The surface this nanobody covered was mostly helical, a strip where acidic side chains lay among valines, a proline, an arginine and a histidine, with the N-terminal loop at one edge. It belonged to a four helix bundle protein from a Deltaproteobacteria bacterium. All structures and outcomes here were computed from models of the interface, not measured.

The target sequence was: MTALTRPALGGGGAASRAKELQVQNFQCYQLSIGAVRMVRPLIERIEVHDRDLGRQLRRCVSSVPLNVAEGSRSAGRNRQARYANAMGSARESTACLETAEALGYLGADELPVAVDRLDHIVAILFRLCR

The starting nanobody, numbered sequentially rather than by an antibody scheme, was: QVQLQESGGGLVQAGGSLRLSCAASGFTFSDYSMGWYRQAPGKEREFVAWINFIRRIRYADSVKGRFTISRDNAKNTVYLQMNSLKPEDTAVYYCARGDVWGGDDEFYWGQGTQVTVSS

Folding the sequences together gives this model.
């Protein structure tokens, strides 16, 4: 397992920056697949009560790694658009989870880890969009 | 090598306050989310409070309004301020570090600190 770490290296030049972005994209993809895995049983719990909310969560959480993967193969505005879409989908996933908890479908104890994962993904995507 | 050390537990009268601390080492504290769980005798360990790396906070319904979680990233420490304590809050309180980076569902746990609230 690779922890998200601050770059310990002094960044220099365009080649070093490109390498840093490549590493961050790979870490973001790994985290986003992990988020899907974490959220899947929560989707199943939500669907017992509310099929539409569960379907919405399934769509947005699965969109995160798909857009990250597309962003890694894109450049310029297309890359930024894909990462922005991934970021929006991650935030929507958090909103679905919070809505489900507010409606009583999930307990307060079921959200911290999944929301924490989604917050880390957003933080990485924000850096990748710059 | 990850270590979580709780302190601040003790005996307190109902209505009183305690502040728990959890000193952390062996990892980059500011990158990780932290939480408090508790376990009363004969019961399963239950969620109390959570503060993630960007300070998003969640509480169990039973402690909302009475407990406050906070963190000091400069001191690698997470706190639980417990006010208006009730006998039902009697438990061993455990500090936990979340697993942000892995597919594992395991937390890293401290040794626990006893909180006893007398009526």
């Amino acid at each position: 397992m690779t922890a998200l770490t601050r770059p310990a290296l002094g960044g220099g030049g365009a080649a070093s920056r490109a390498k840093e972005l490549q590493v961050q994209n790979f870490q973001c993809y790994q985290l986003s697949i992990g988020a899907v895995r974490m959220v899947r049983p929560l989707i199943e719990r939500i669907e017992v009560h509310d099929r539409d909310l569960g379907r919405q969560l399934r769509r947005c959480v699965s969109s995160v790694p798909l857009n990250v993967a597309e962003g890694s193969r894109s450049a310029g505005r297309n890359r930024q658009a894909r990462y922005a879409n991934a970021m929006g989908s991650a935030r929507e996933s958090t909103a679905c989870l919070e809505t489900a908890e507010a409606l009583g479908y999930l307990g307060a104890d079921e959200l911290p880890v999944a929301v924490d994962r989604l917050d880390h993904i957003v933080a990485i995507l924000f850096r990748l969009c710059r | 090598q990850v270590q979580l050390q709780e302190s601040g537990g003790g005996l307190v009268q109902a209505g009183g306050s305690l502040r728990l601390s959890c000193a952390a080492s062996g990892f980059t504290f500011s990158d990780y989310s932290m939480g408090w769980y508790r376990q009363a005798p004969g019961k399963e360990r239950e969620f109390v409070a959570w503060i993630n790396f960007i300070r998003r906070i969640r509480y169990a319904d039973s402690v909302k309004g009475r407990f406050t979680i906070s963190r000091d990233n400069a001191k690698n420490t997470v706190y639980l301020q417990m006010n208006s304590l009730k006998p039902e809050d009697t438990a061993v309180y455990y500090c936990a570090r979340g697993d942000v980076w892995g597919g594992d569902d395991e937390f890293y746990w401290g040794q626990g600190t006893q909180v006893t609230v007398s009526s």

At the start, the binder's CDR2 lay along the target from Leu111 to Ala123, CDR1 reached Asp116 and His120, and CDR3 stretched from Val113 and Arg117 over to Leu4 and Leu31. Each trial mutated the running best and was compared with it.

Trial 1 made N52Y in CDR2, where Asn52 hydrogen-bonded to the target's Asp119. The design ranked far lower. It could not be placed confidently on the target, so any explanation is an inference, but a tyrosine ring may have been too bulky so near the helix.

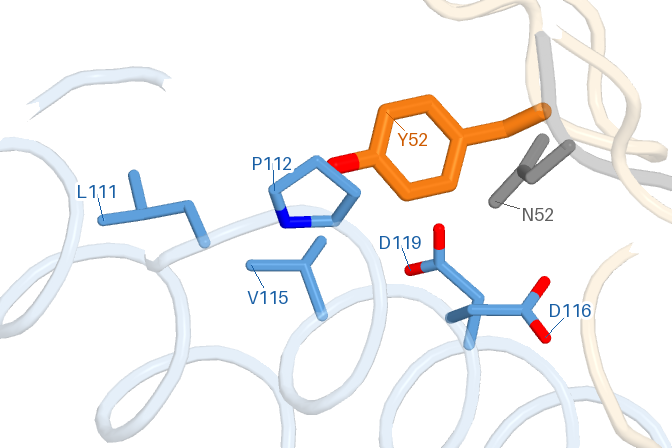
N52Y is shown with the old side chain in gray, the new one in orange, and target residues including Val115, Asp116 and Asp119 in blue. Each close-up shows one of several predicted models, with close polar atoms joined by dashes; the text goes by what most predictions agree on, which may be fewer bonds.

Trial 2, N52H, exchanged the same partner of Asp119 for a smaller ring. Again the modelled interaction got much weaker, with no reliable placement. Histidine can form hydrogen bonds, but perhaps not with the geometry of asparagine's amide.

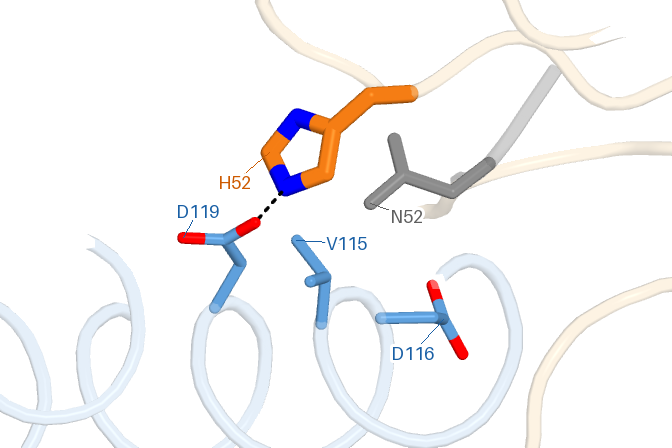
N52H is shown beside the target's Val115, Asp116 and Asp119.

Trial 3 moved next door with F53I. The binder's Phe53 rested against the target's Asp119, His120 and Ala123. This variant fell far down the ranking, its binding mode unresolved. A branched side chain probably could not cover that patch as a flat ring did.

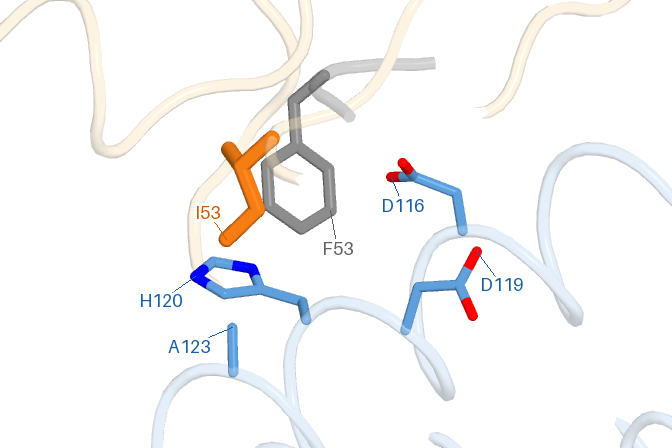
F53I appears with the target's Asp119, His120 and Ala123.

Trial 4 combined S30D/S33H/F107M. In CDR1, Ser30 had no lasting contact and Ser33 hydrogen-bonded to the target's Asp116, while Phe107 in CDR3 leaned on Val113. The predicted interaction weakened sharply, and no convincing complex emerged. Crowding at position 33 was one possible cause, but the three effects could not be separated.

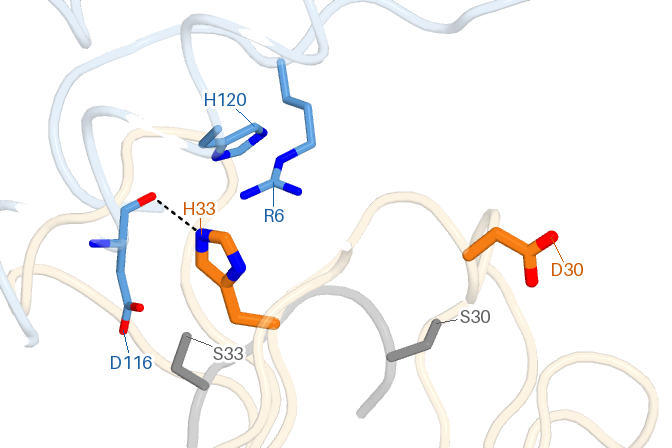
S33H and S30D are drawn with the target's Arg6, Asp116 and His120.

Trial 5 was N52S/R56D/D99S. Besides Asn52, it changed CDR2's Arg56, which formed salt bridges with the target's Glu98 and Asp119 and lay against Val115, and CDR3's Asp99, which only grazed Arg117. It ranked far below the start, without a trustworthy pose. Putting a carboxylate between two target acids plausibly turned attraction into repulsion, though the other mutations may have contributed.

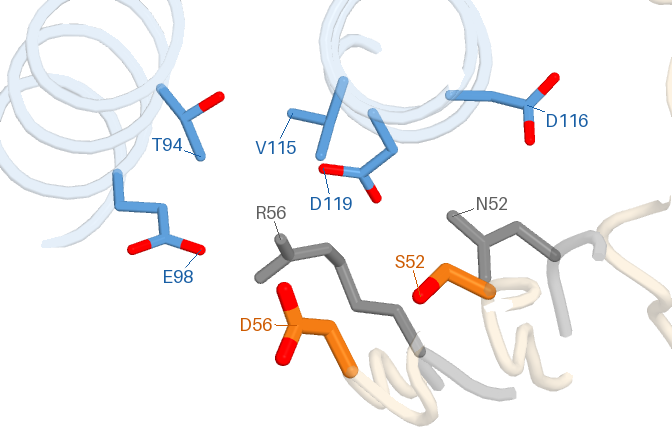
R56D and N52S are shown near the target's Glu98, Val115 and Asp119.

Trial 6 introduced W50V/Y59F/G102Y. In the binder, Trp50 covered the target's Pro112, Tyr59 brushed Ala108, and Gly102 made a backbone hydrogen bond to Arg117. The result was a much weaker modelled interaction, with the binder's position uncertain. Aromatic rings pack well on proline, so shrinking Trp50 may have hurt, as might added bulk at position 102.

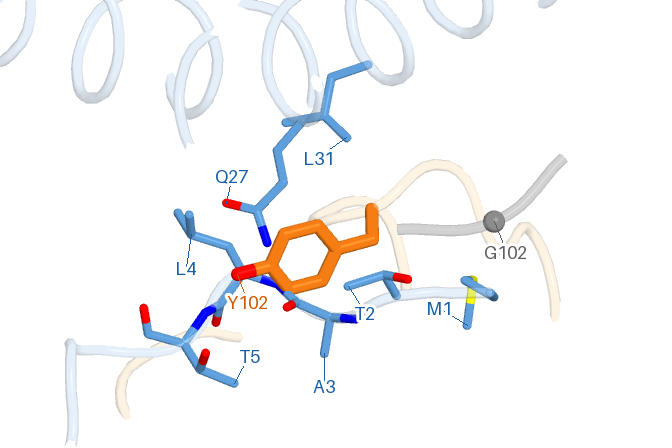
G102Y, laid onto the earlier design's pose, is shown with the target's Met1 through Thr5, Gln27 and Leu31.

Trial 7, F53S, removed the binder's ring from Asp119, His120 and Ala123. The ranking dropped steeply, and no dependable pose remained. With isoleucine and serine both faring poorly, this patch seemed to favor a broad aromatic face.

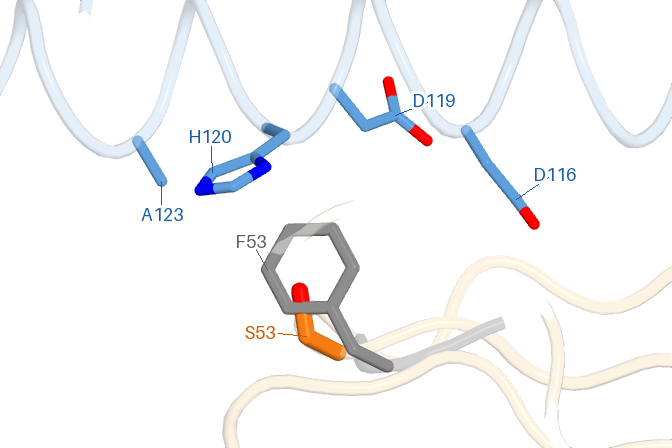
F53S is drawn against the target's Asp119, His120 and Ala123.

Trial 8, N52R, put a positive charge where the binder's asparagine had bonded to Asp119. It too ranked far lower, with no clear placement. Arginine suits an acidic surface in principle, but like tyrosine and histidine it was probably too large here.

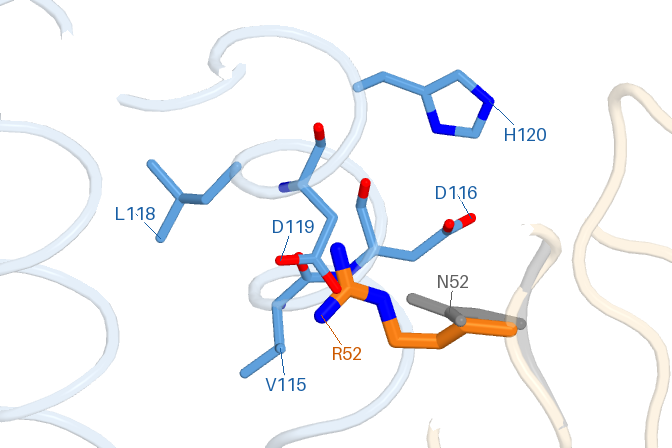
N52R, overlaid on the earlier design's pose, appears with the target's Asp116, Asp119 and His120.

Trial 9 made F53Q/V100W/W101M, changing Phe53 along with two CDR3 residues. Val100 touched the target's His120 and made a backbone hydrogen bond to Arg117, and Trp101 lay on Leu4 and Leu31. The modelled interaction became far weaker, and the complex was poorly defined. Losing Phe53 might alone have accounted for that, so little could be concluded about the other two.

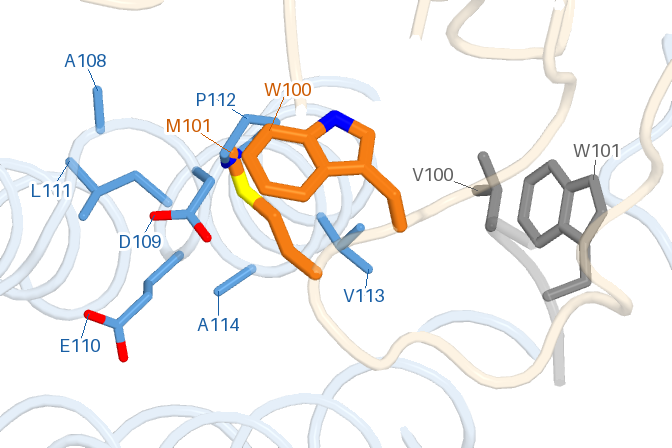
W101M and V100W, laid onto the earlier design's pose, are shown with target residues Ala108 through Ala114.

Trial 10 made S33A/W101F/G102S. Ser33 had bonded to the target's Asp116, Trp101 had covered Leu4 and Leu31, and Gly102 had made the backbone bond to Arg117. The design ranked higher and became the running best, carrying all three mutations forward. Phe101 kept both leucines and added the target's Met1 and Ala3, while Ala33 and Ser102 only skimmed Asp116 and Arg117, respectively. The binder's Asn52 gained a hydrogen bond to Asp116, and its Arg58 lost touch with Leu111. Perhaps the smaller ring suited the N-terminal loop while Asn52 took over from Ser33, but no single mutation could be credited.

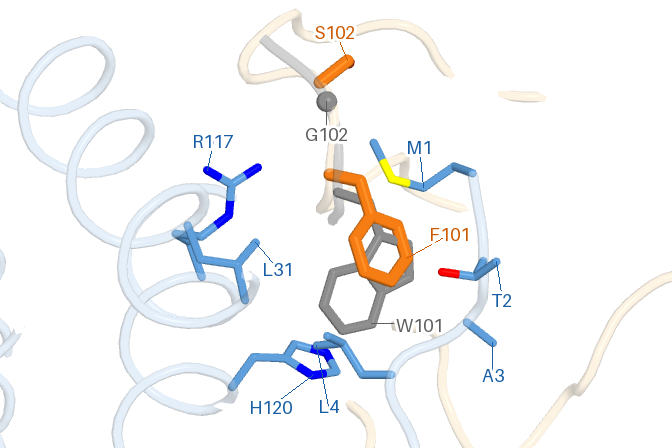
W101F and G102S are shown with the target's Met1, Ala3, Leu4, Leu31 and Arg117.

Trial 11, F101M, replaced the ring now touching the target's Met1, Ala3, Leu4 and Leu31. The ranking was essentially unchanged, and Phe101 stayed. Methionine made only glancing contact with Leu31 and Arg117, so the contacts did not explain why it did about as well.

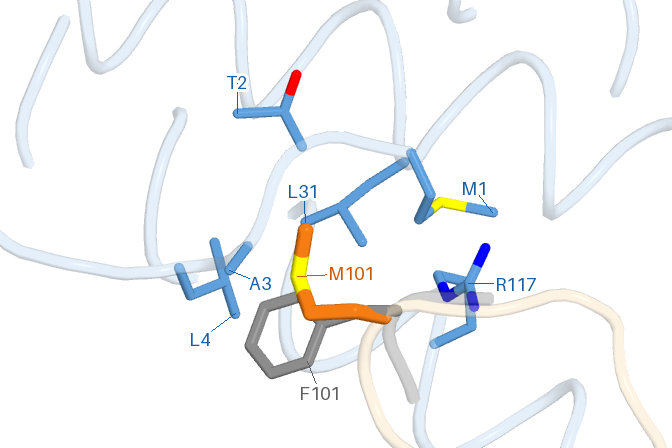
F101M appears beside the target's Met1 through Leu4, Leu31 and Arg117.

Trial 12 was F53S/I54H/D99Q. The binder's Phe53 sat on its patch around His120, Ile54 touched Asp119, and Asp99 had only faintly met Arg117. The variant ranked far below the running best and could not be positioned reliably. F53S had been damaging alone, making it the likeliest cause.

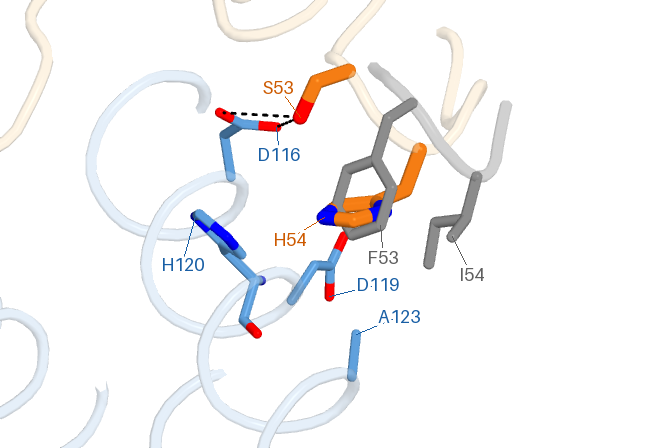
F53S and I54H are drawn with the target's Asp119, His120 and Ala123.

Trial 13 repeated N52Y, now that Asn52 hydrogen-bonded to both Asp116 and Asp119 on the target. The predicted interaction again weakened greatly, leaving the pose in doubt. The mutations carried forward had apparently made no room for a ring.

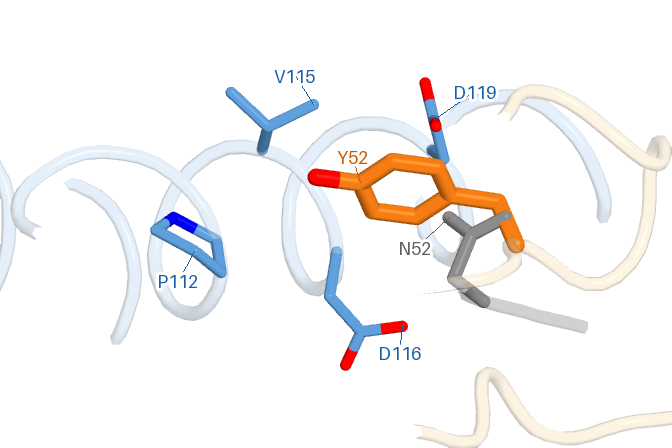
N52Y is shown among the target's Pro112, Val115, Asp116 and Asp119.

Trial 14 made G98H in CDR3, where the glycine had no consistent contact with the target. The modelled interaction got stronger, and His98 joined the running best. The new side chain settled against the target's Val113, and the binder's Phe101 gained contact with His120. Histidine probably filled space that glycine had left empty.

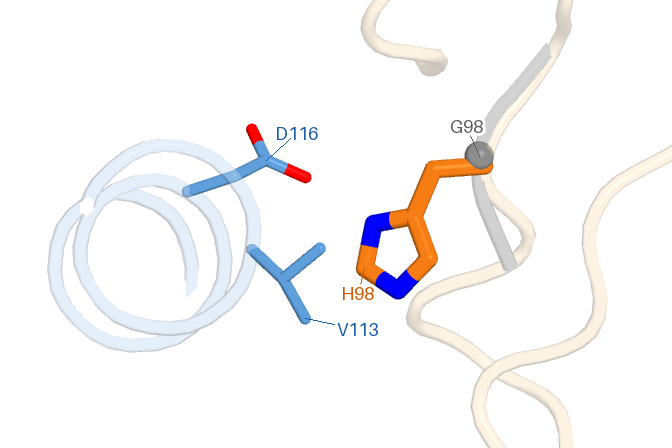
G98H is drawn with the target's Val113 and Asp116.

Trial 15 made R58Y in CDR2. By then Arg58 lay against the target's Pro112 and Glu98, forming a salt bridge with the latter. This design ranked higher and was carried forward. Tyr58 hydrogen-bonded to Glu98 and packed against it, Leu111, Pro112 and Val115. The likely advantage was that its hydroxyl still served the acid while its ring covered the nonpolar neighbors.

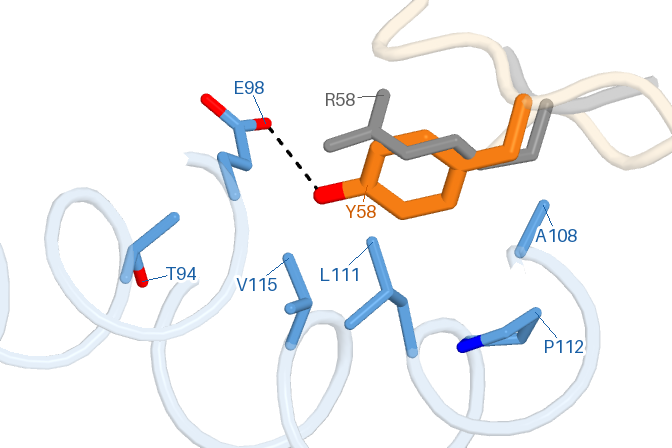
R58Y is shown with the target's Glu98, Leu111, Pro112 and Val115.

Trial 16, F53E/Y58P/D105R, changed that tyrosine, the ring over His120, and CDR3's Asp105, which touched the target's Val113 and formed a salt bridge with Arg117. A large fall in rank followed, with no credible pose. Each mutation was suspect: glutamate near Asp119 and arginine near Arg117 could be repelled, and proline could distort the backbone.

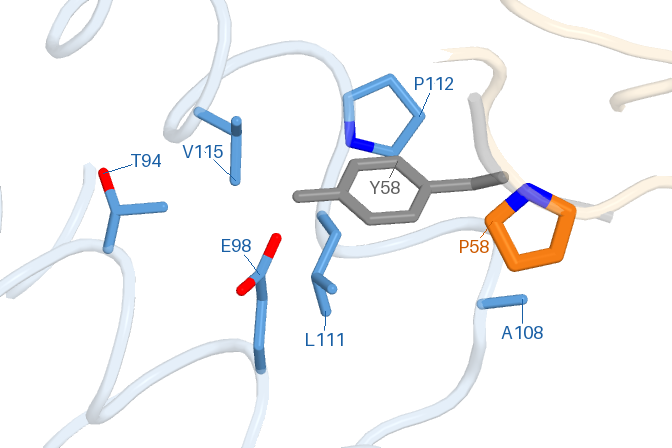
Y58P appears with the target's Glu98, Leu111, Pro112 and Val115.

Trial 17 combined W50Y/R56A/G103N. Trp50 rested on the target's Pro112 and Asp116, Arg56 bridged Glu98 and Asp119 across Val115, and Gly103 just reached Met1. The modelled interaction came out much weaker. Tyr50 kept the same partners, but Ala56 hardly reached Asp119, and Asn103 found no stable contact. The binder's Tyr58 also lost its packing against Glu98, although Ala33 and Asn52 gained packing against Asp116. The missing salt bridges were the most plausible cause, though R56A was never tested alone.

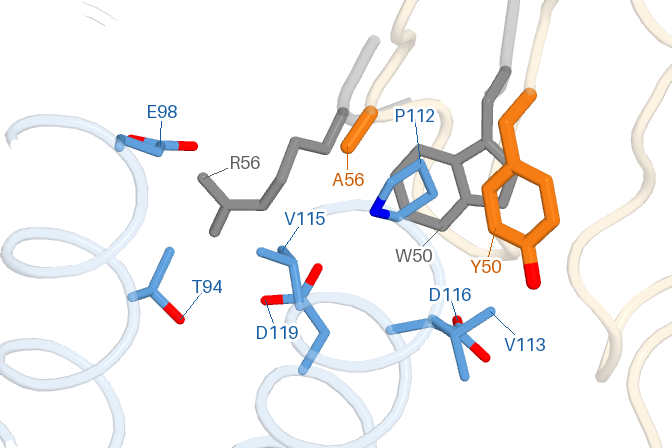
W50Y and R56A are shown with the target's Glu98, Pro112, Asp116 and Asp119.

Trial 18 was F53I/F101M/S102G. Phe53 covered the target's Asp119, His120 and Ala123; Phe101 touched Leu4 and His120 and shared a backbone-to-backbone hydrogen bond with Leu4; and Ser102 brushed Thr2, Ala3 and Arg117. The design ranked lower and was set aside. Ile53 retained only His120, Met101 shifted to Gln27 and Leu31, and Gly102 had no regular partner. The binder's Val100 picked up Leu31, but hydrogen bonds from Asp31 to His120 and from Asn52 to Asp116 disappeared. Reduced coverage at position 53 probably contributed.

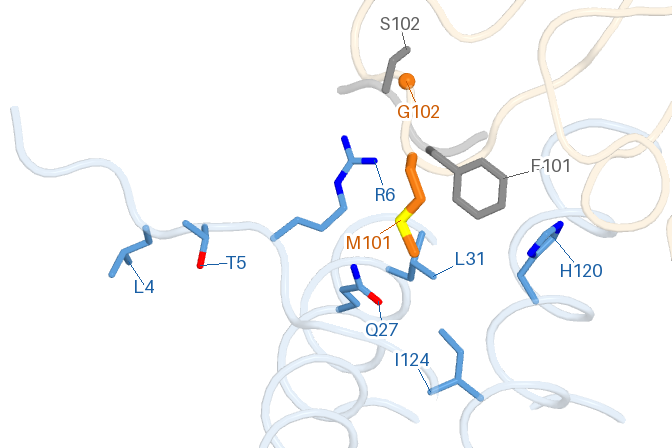
F101M and S102G are drawn with the target's Leu4, Gln27, Leu31 and His120.

The best design overall was therefore the one from trial 15, carrying S33A/R58Y/G98H/W101F/G102S. It ranked far higher than the start, with a confidently predicted interface.

Its sequence was: QVQLQESGGGLVQAGGSLRLSCAASGFTFSDYAMGWYRQAPGKEREFVAWINFIRRIYYADSVKGRFTISRDNAKNTVYLQMNSLKPEDTAVYYCARHDVFSGDDEFYWGQGTQVTVSS

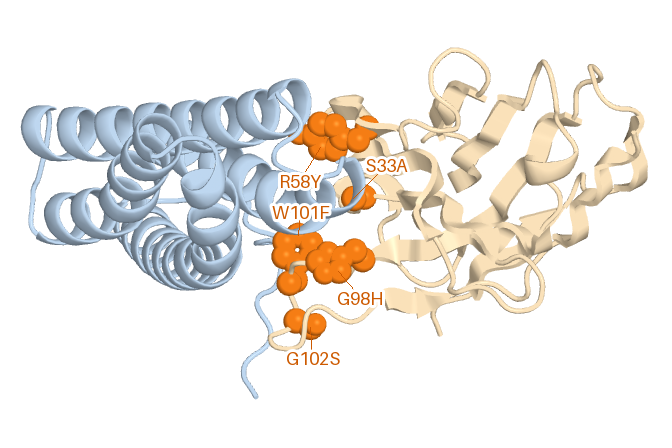
The whole final complex is shown with the target in pale blue, the binder in pale orange, and side chains that differ from the start as orange spheres.

So what did this target want from a binder? The predictions favored a CDR2 matched to its acidic, partly nonpolar helices: a compact asparagine at position 52 bonding to Asp116 and Asp119, a phenylalanine at 53 over His120 and Ala123, and a tyrosine at 58 joining Glu98 to the patch around Pro112. Less directly, they supported an arginine at 56 between Glu98 and Asp119, and an aromatic ring at 50 on Pro112.

In CDR3 they favored histidine over glycine at 98, covering the target's Val113 alongside the binder's Phe107 and Asp105, the latter paired with Arg117. Ala33, Phe101 and Ser102 were favored as a group, though methionine served about equally at 101. They argued against larger side chains at 52 and losing the ring at 53 and, from combined mutations only, against removing the charge at 56, putting proline at 58, or facing the target's charged residues with like charges.